# Side-chain changes in a minibinder for an Orbilia ACB domain-containing protein

The target is an ACB domain-containing protein from the fungus Orbilia, possibly represented here by a single domain.

Target sequence: MPPTKPTPFTLATITAIKHLTPKIESNPDPLQSIRDSTSLYGLYMQATIGDYRRPFPTNPDIYERTAWLKWMSHKGMSQAEAQKQYVEMVSRLMAEYGVED

Starting minibinder, 80 residues: MNYEGLNLKQTKEKMDELLEIAKSPKFKVDEDREEIISNVIDLAYIFFKNNPPKDSDEIFKYAFDIFEKIHDVIEEKKKQ

Structure prediction before any mutation:
Amino acid sequence: MPPTKPTPFTLATITAIKHLTPKIESNPDPLQSIRDSTSLYGLYMQATIGDYRRPFPTNPDIYERTAWLKWMSHKGMSQAEAQKQYVEMVSRLMAEYGVED
Amino acid sequence: MNYEGLNLKQTKEKMDELLEIAKSPKFKVDEDREEIISNVIDLAYIFFKNNPPKDSDEIFKYAFDIFEKIHDVIEEKKKQ
């Protein structure tokens, strides 16, 4: 198969991993840090898998529980819509955290 | 936060209250959905921070059931 061109969603995922996530993890406000990181996780999972799936995580920590609730809150959102919202959220958070491309 | 110090029963009761708000005729799906979901998650997160894993697993599953019910309510309202 020939190489496929990266989608906007794929590019946003790469940008978030490389440039945005380290800034979020360094946020001195731990509540804002967990809200932003779990919001990205929730949309990413809805965008890639769709609605949440069992089984639930074994012995989840606080982050995992919160992230799964964010994912579960998107039940019924199409993967295409979740991809669009993920791209928009990455853009917004990059501006808020001062991330340059 | 308003949700600090709630025990297991009280946390579930607050989630039930949020579900009742979503059922209200005054609830506007496009304007109010995000706030209700955010409050359920805040209740759960504060509980997870302060309580043992066994009780936190119970609240996690309760919040899941609340989201399923909120989803059903919202889908019903869209048909009207």

The site on the target is largely helical. It combines nonpolar side chains (L31, I34, I62, L69 and M72) with positively charged ones (R35, R65 and K70, plus R54 and K75 in loops), and the binder meets it with helices 2 and 3. All structures and binding effects here are predictions from modelled interfaces, not measurements.

## Trial 1: F48G

What happens when F48, in binder helix 2, becomes glycine?

The modelled interface improves over the start, and G48 is carried forward. Phenylalanine lies against target I62, R65 and L69, whereas glycine only grazes I62. Binder F60 gains contact with target I62 while losing target W68, so removing the ring may let its neighbours settle more comfortably.

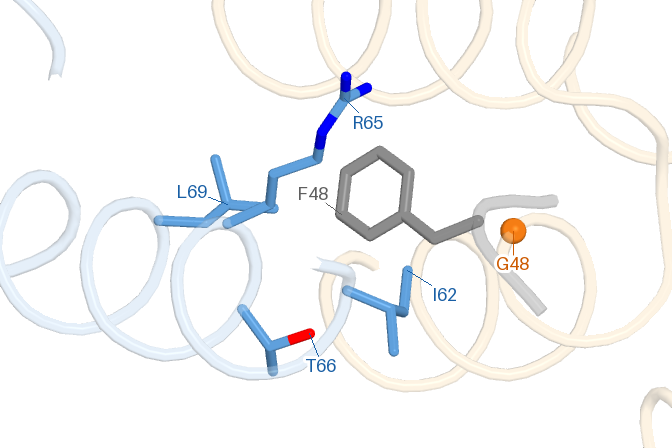
F48G near target I62, R65, T66 and L69, with the old side chain gray, the new residue orange and the target's residues blue. The close-ups each come from a single predicted structure, whose polar contacts are dashed; the text follows the consensus of the predictions, so the two can differ.

## Trial 2: F64E

How does glutamate compare with F64, in binder helix 3?

It ranks better, and E64 joins G48 in the best design so far. The ring rests on target Y52, F56 and M72. Glutamate keeps the M72 contact and forms salt bridges with target R54 and R65, suggesting that complementary charge is worth more here than aromatic packing.

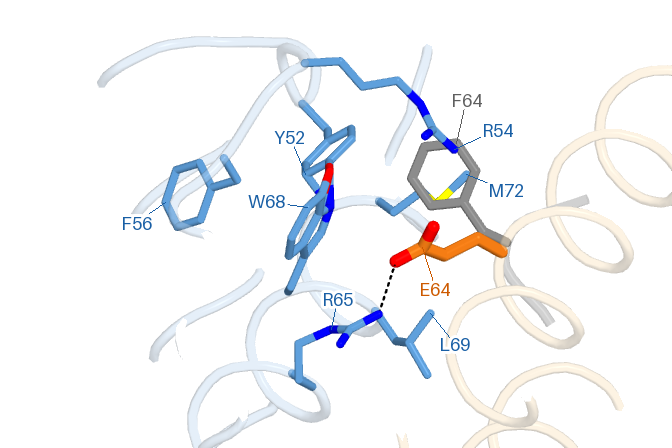
F64E among target Y52, R54, F56, R65 and M72.

## Trial 3: E68F

What does phenylalanine do in place of binder E68, a turn further along helix 3?

Predicted binding is reduced, so E68 stays. Either side chain touches target M72, but only glutamate pairs with target R54. Losing that salt bridge probably accounts for the drop.

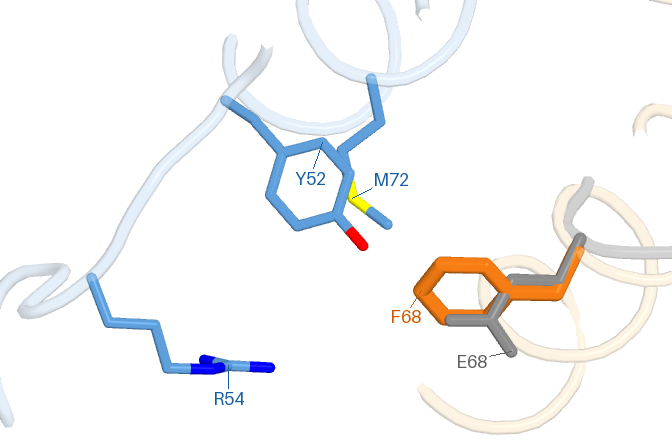
E68F beside target Y52, R54 and M72.

## Trial 4: F60W

How does the design fare with tryptophan replacing F60 in binder helix 3?

It ranks far worse than the best design so far. Phenylalanine nestles among target I62, R65, T66 and L69. Tryptophan loses I62, while binder A63 parts from target L69 and binder E64 from target R65. The larger ring may wedge the surfaces apart.

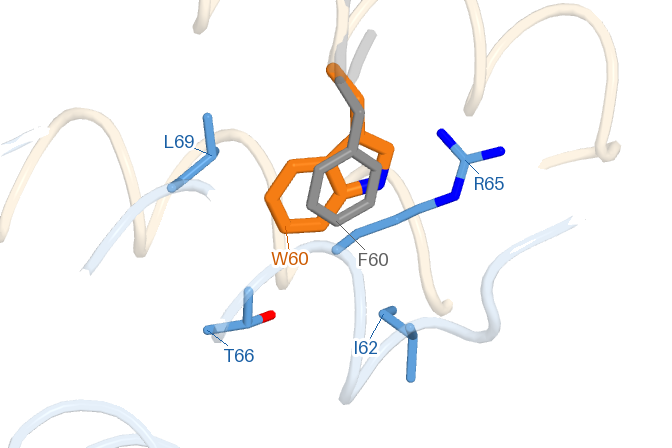
F60W against target I62, R65, T66 and L69.

## Trial 5: S56A

What is the effect of turning S56, in binder helix 3, into alanine?

Predicted binding is essentially unchanged, and S56 is retained. Serine and alanine each just brush target I62, so the hydroxyl appears to contribute little.

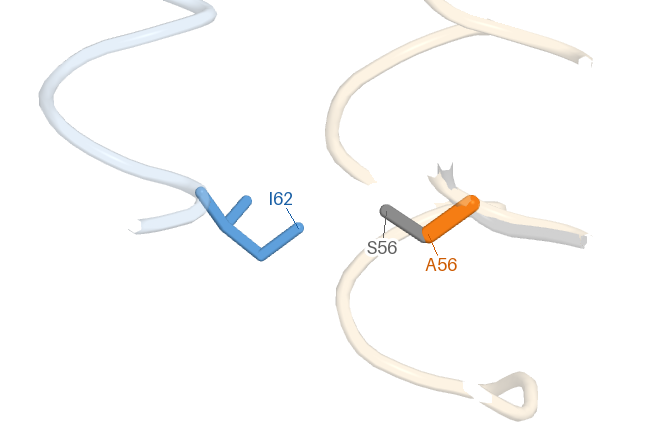
S56A next to target I62.

## Trial 6: I41E

What follows when glutamate replaces I41 in binder helix 2?

The modelled interface deteriorates. Like isoleucine, glutamate lies against target L69 and K70, and it adds a salt bridge to K70. Meanwhile, binder E68 switches from target R54 to target K75. The added pairing may not repay the cost of partly burying a charge beside a leucine.

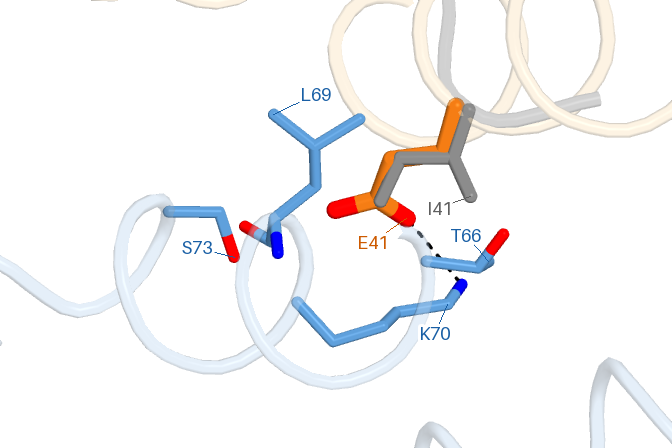
I41E with target T66, L69, K70 and S73.

## Trial 7: H71N

Where does the design rank with asparagine instead of H71 in binder helix 3?

It ranks worse. Histidine leans on target K75, while the smaller asparagine finds no lasting partner. Binder E68 also loses target R54 and M72, which suggests that histidine helps seat this stretch of helix.

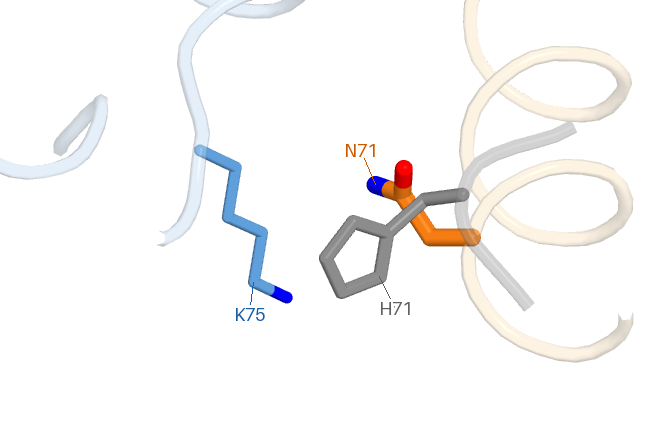
H71N near target K75.

## Trial 8: D57P

What does proline do at D57, early in binder helix 3?

The change is predicted to be harmful. Proline still touches target R65 but cannot reproduce aspartate's salt bridge to it. The bridges from binder E64 to target R65 and binder E68 to target R54 also disappear. The missing charge, proline's rigid backbone or both could be responsible.

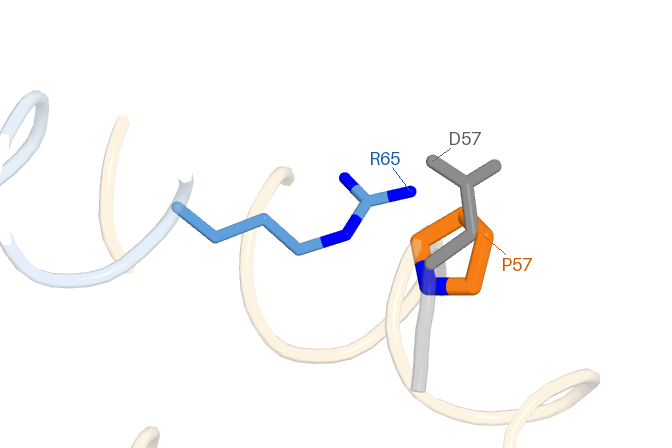
D57P beside target R65.

## Trial 9: I46V

How does valine compare with I46 in binder helix 2?

The swap is predicted to be harmless but brings no clear gain, so I46 remains. Isoleucine sits against target L31, which the shorter valine scarcely reaches. Close packing here seems dispensable.

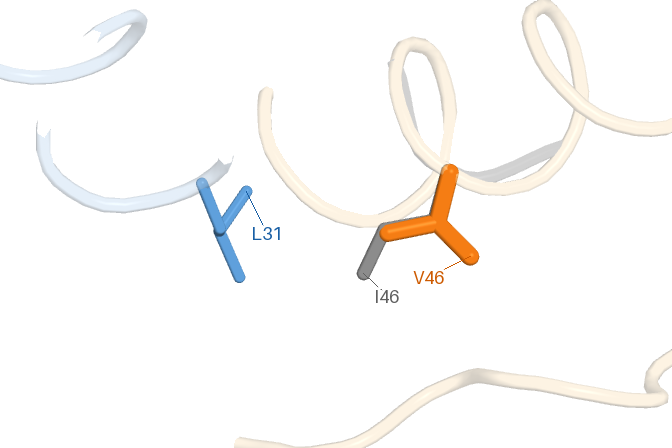
I46V alongside target L31.

## Trial 10: F60L

What happens when binder F60 becomes leucine?

Predicted binding is greatly reduced. Leucine keeps contact with target R65 but gives up I62, T66 and L69. Being nonpolar is apparently not enough without the reach and flat shape of the phenyl ring.

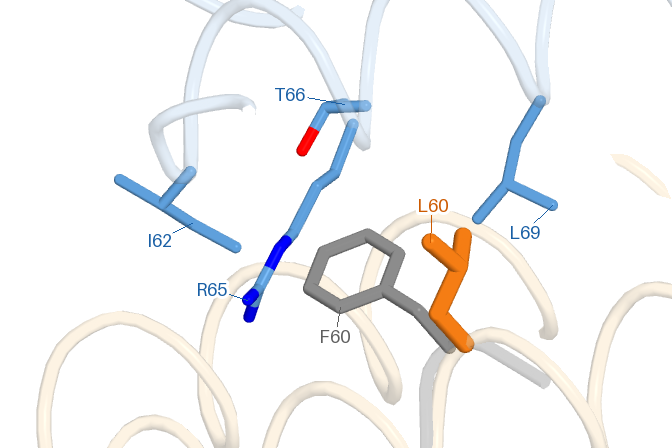
F60L among target I62, R65, T66 and L69.

## Trial 11: E64R

What comes of exchanging binder E64 for arginine?

This variant ranks worse than the best design so far. Arginine lies along target F56, W68 and M72, but the salt bridges to target R54 and R65 are gone, as is binder E68's bridge to R54. The extra packing seems unable to offset placing a positive charge near the target's arginines.

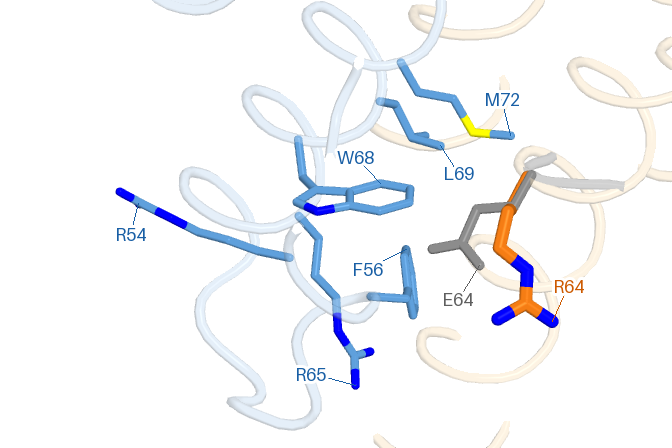
E64R with target R54, F56, R65, W68 and M72.

## Trial 12: Y45N

How does the interface respond to asparagine in place of Y45, in binder helix 2?

The modelled interface deteriorates sharply. Tyrosine spreads across target L31, I34, I62 and T66, while asparagine only hydrogen-bonds to T66. That polar link is probably a poor substitute for covering a broad, mostly nonpolar patch.

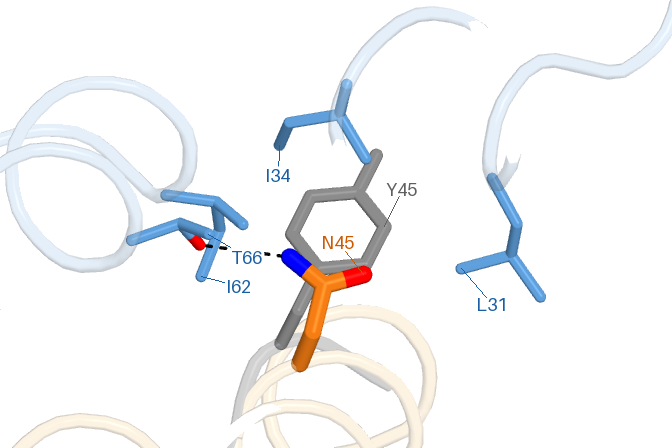
Y45N facing target L31, I34, I62 and T66.

## Trial 13: F60D

What is the result of replacing binder F60 with aspartate?

It is predicted to be very harmful. Aspartate forms a salt bridge with target R65 but abandons I62, T66 and L69, and binder E64 loses its own bridge to R65. As with tryptophan and leucine, the likely problem is the loss of phenylalanine's close fit.

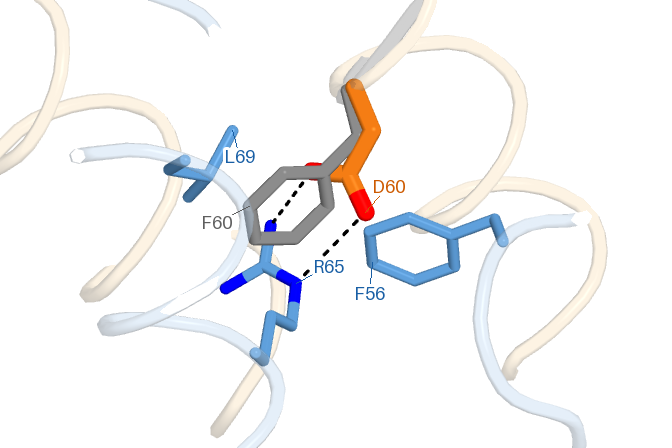
F60D near target F56, R65 and L69, with the old binder overlaid on the new pose.

## Trial 14: G48D

How does aspartate fare in place of binder G48?

The design ranks far worse. Aspartate presses on target I62, which glycine only skims, yet binder I46 loses target L31, and binder E64 and E68 lose their bridges to target R65 and R54, respectively. Since glycine also outranks phenylalanine, there may be little room for a side chain here.

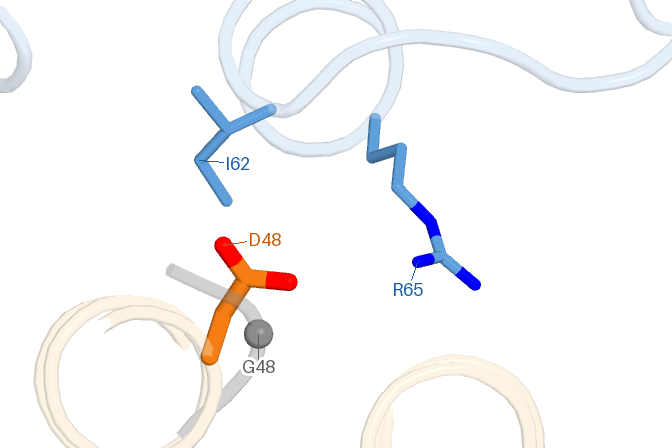
G48D beside target I62 and R65.

## Trial 15: Y45W

What happens when binder Y45 becomes tryptophan?

The two rank about equally, and Y45 is kept. Tryptophan preserves contact with target L31, I34 and T66 and trades I62 for P30. Set beside the asparagine result, this suggests that the patch needs a broad ring but accepts more than one shape.

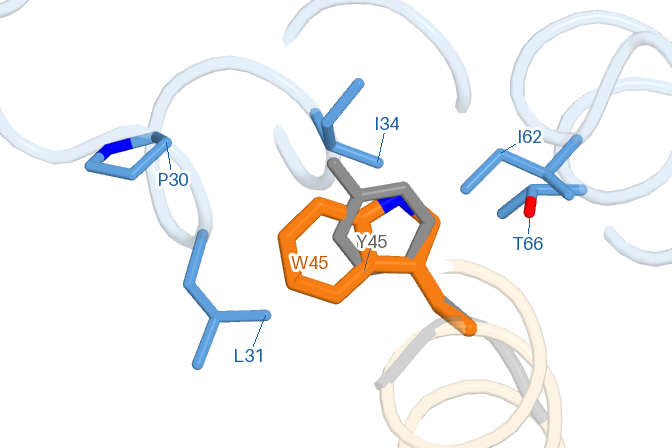
Y45W with target P30, L31, I34, I62 and T66.

## Trial 16: H71E

What does glutamate do in place of binder H71?

Predicted binding is reduced. Despite its opposite charge, glutamate makes no stable contact with target K75, on which histidine rests. Binder I37 also leaves target S73, and binder E68 loses its bridge to target R54. As with asparagine, the missing ring may be what matters.

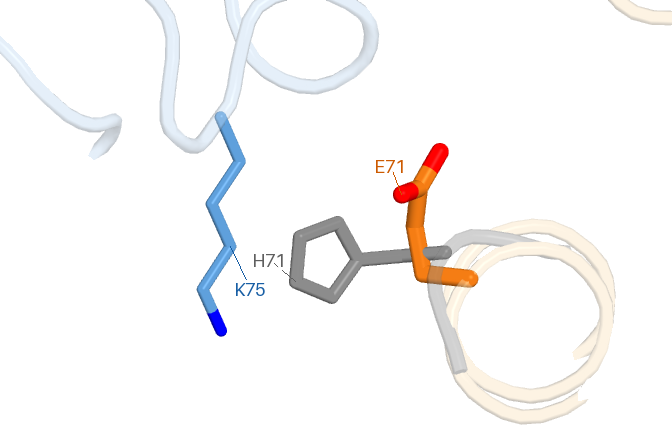
H71E next to target K75.

## Trial 17: E64K

How does lysine compare with binder E64?

The change is predicted to be harmful. Lysine retains contact with target M72 but cannot pair with target R54 or R65, and a new hydrogen bond from binder S56 to R65 does not rescue it. Phenylalanine, arginine and lysine all trail glutamate, pointing to a preference for negative charge.

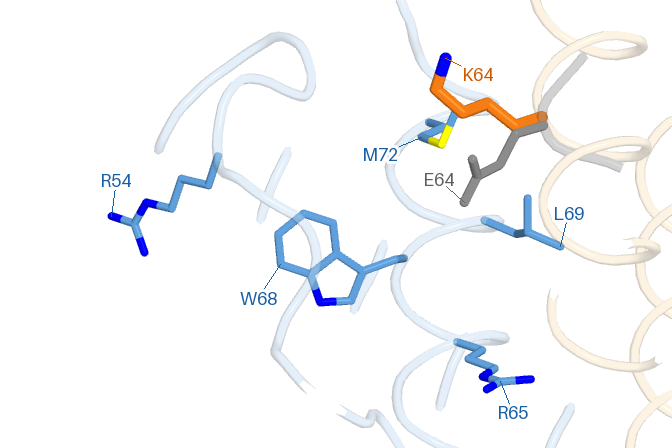
E64K among target R54, R65, W68, L69 and M72.

## Trial 18: F67M

What follows when methionine replaces F67 in binder helix 3?

Predicted binding is improved, and M67 is carried forward. Both residues sit against target L69, M72 and S73, so the contacts do not explain the gain. The flexible methionine might follow that surface more closely.

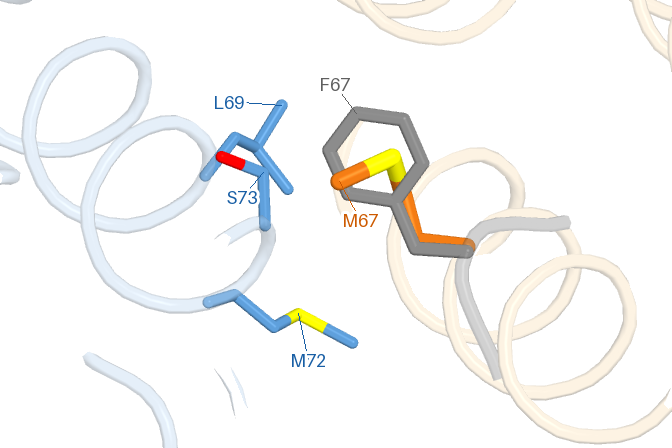
F67M against target L69, M72 and S73.

## The design with F48G, F64E and F67M

The best design overall combines these three changes. It ranks far better than the start, and its interface is predicted with confidence.

Final sequence: MNYEGLNLKQTKEKMDELLEIAKSPKFKVDEDREEIISNVIDLAYIFGKNNPPKDSDEIFKYAEDIMEKIHDVIEEKKKQ

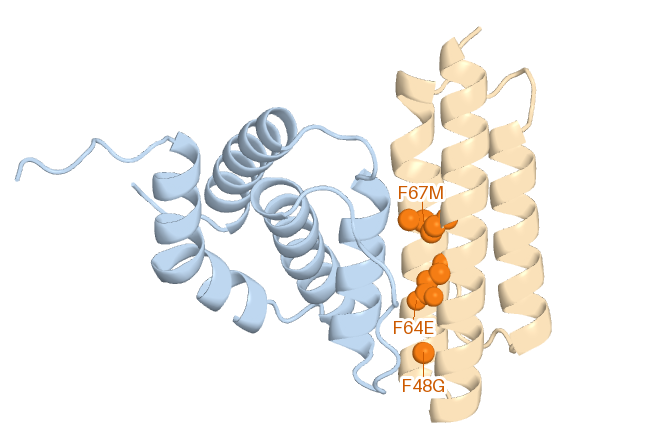
The whole final complex, with the target pale blue, the binder pale orange and the changes F48G, F64E and F67M as orange spheres.

## What this target wants from a binder

The predictions favor a well-fitted nonpolar core. Binder position 60 needs phenylalanine against target I62, R65 and L69, and position 45 needs tyrosine or tryptophan over target L31 and I34. Around them, the preferred binder residues are isoleucine at 41, glycine at 48 and methionine at 67, with histidine at 71 against target K75.

They also favor acidic residues facing the target's arginines: binder D57 and E64 near target R65, and binder E68 near target R54. Binder D42 pairs with target R35 in the models, though no trial tests it. Positions 56 and 46 of the binder tolerate a small trim.

The binder changes to avoid, according to the predictions, are reshaping the ring at 60, removing the ring at 45 or 71, filling the space at 48, giving up the acids at 57 or 68, and putting a positive charge at 64. A nearby positive charge on the target does not by itself justify an acid: at binder positions 41 and 60, a new salt bridge forms and predicted binding still falls.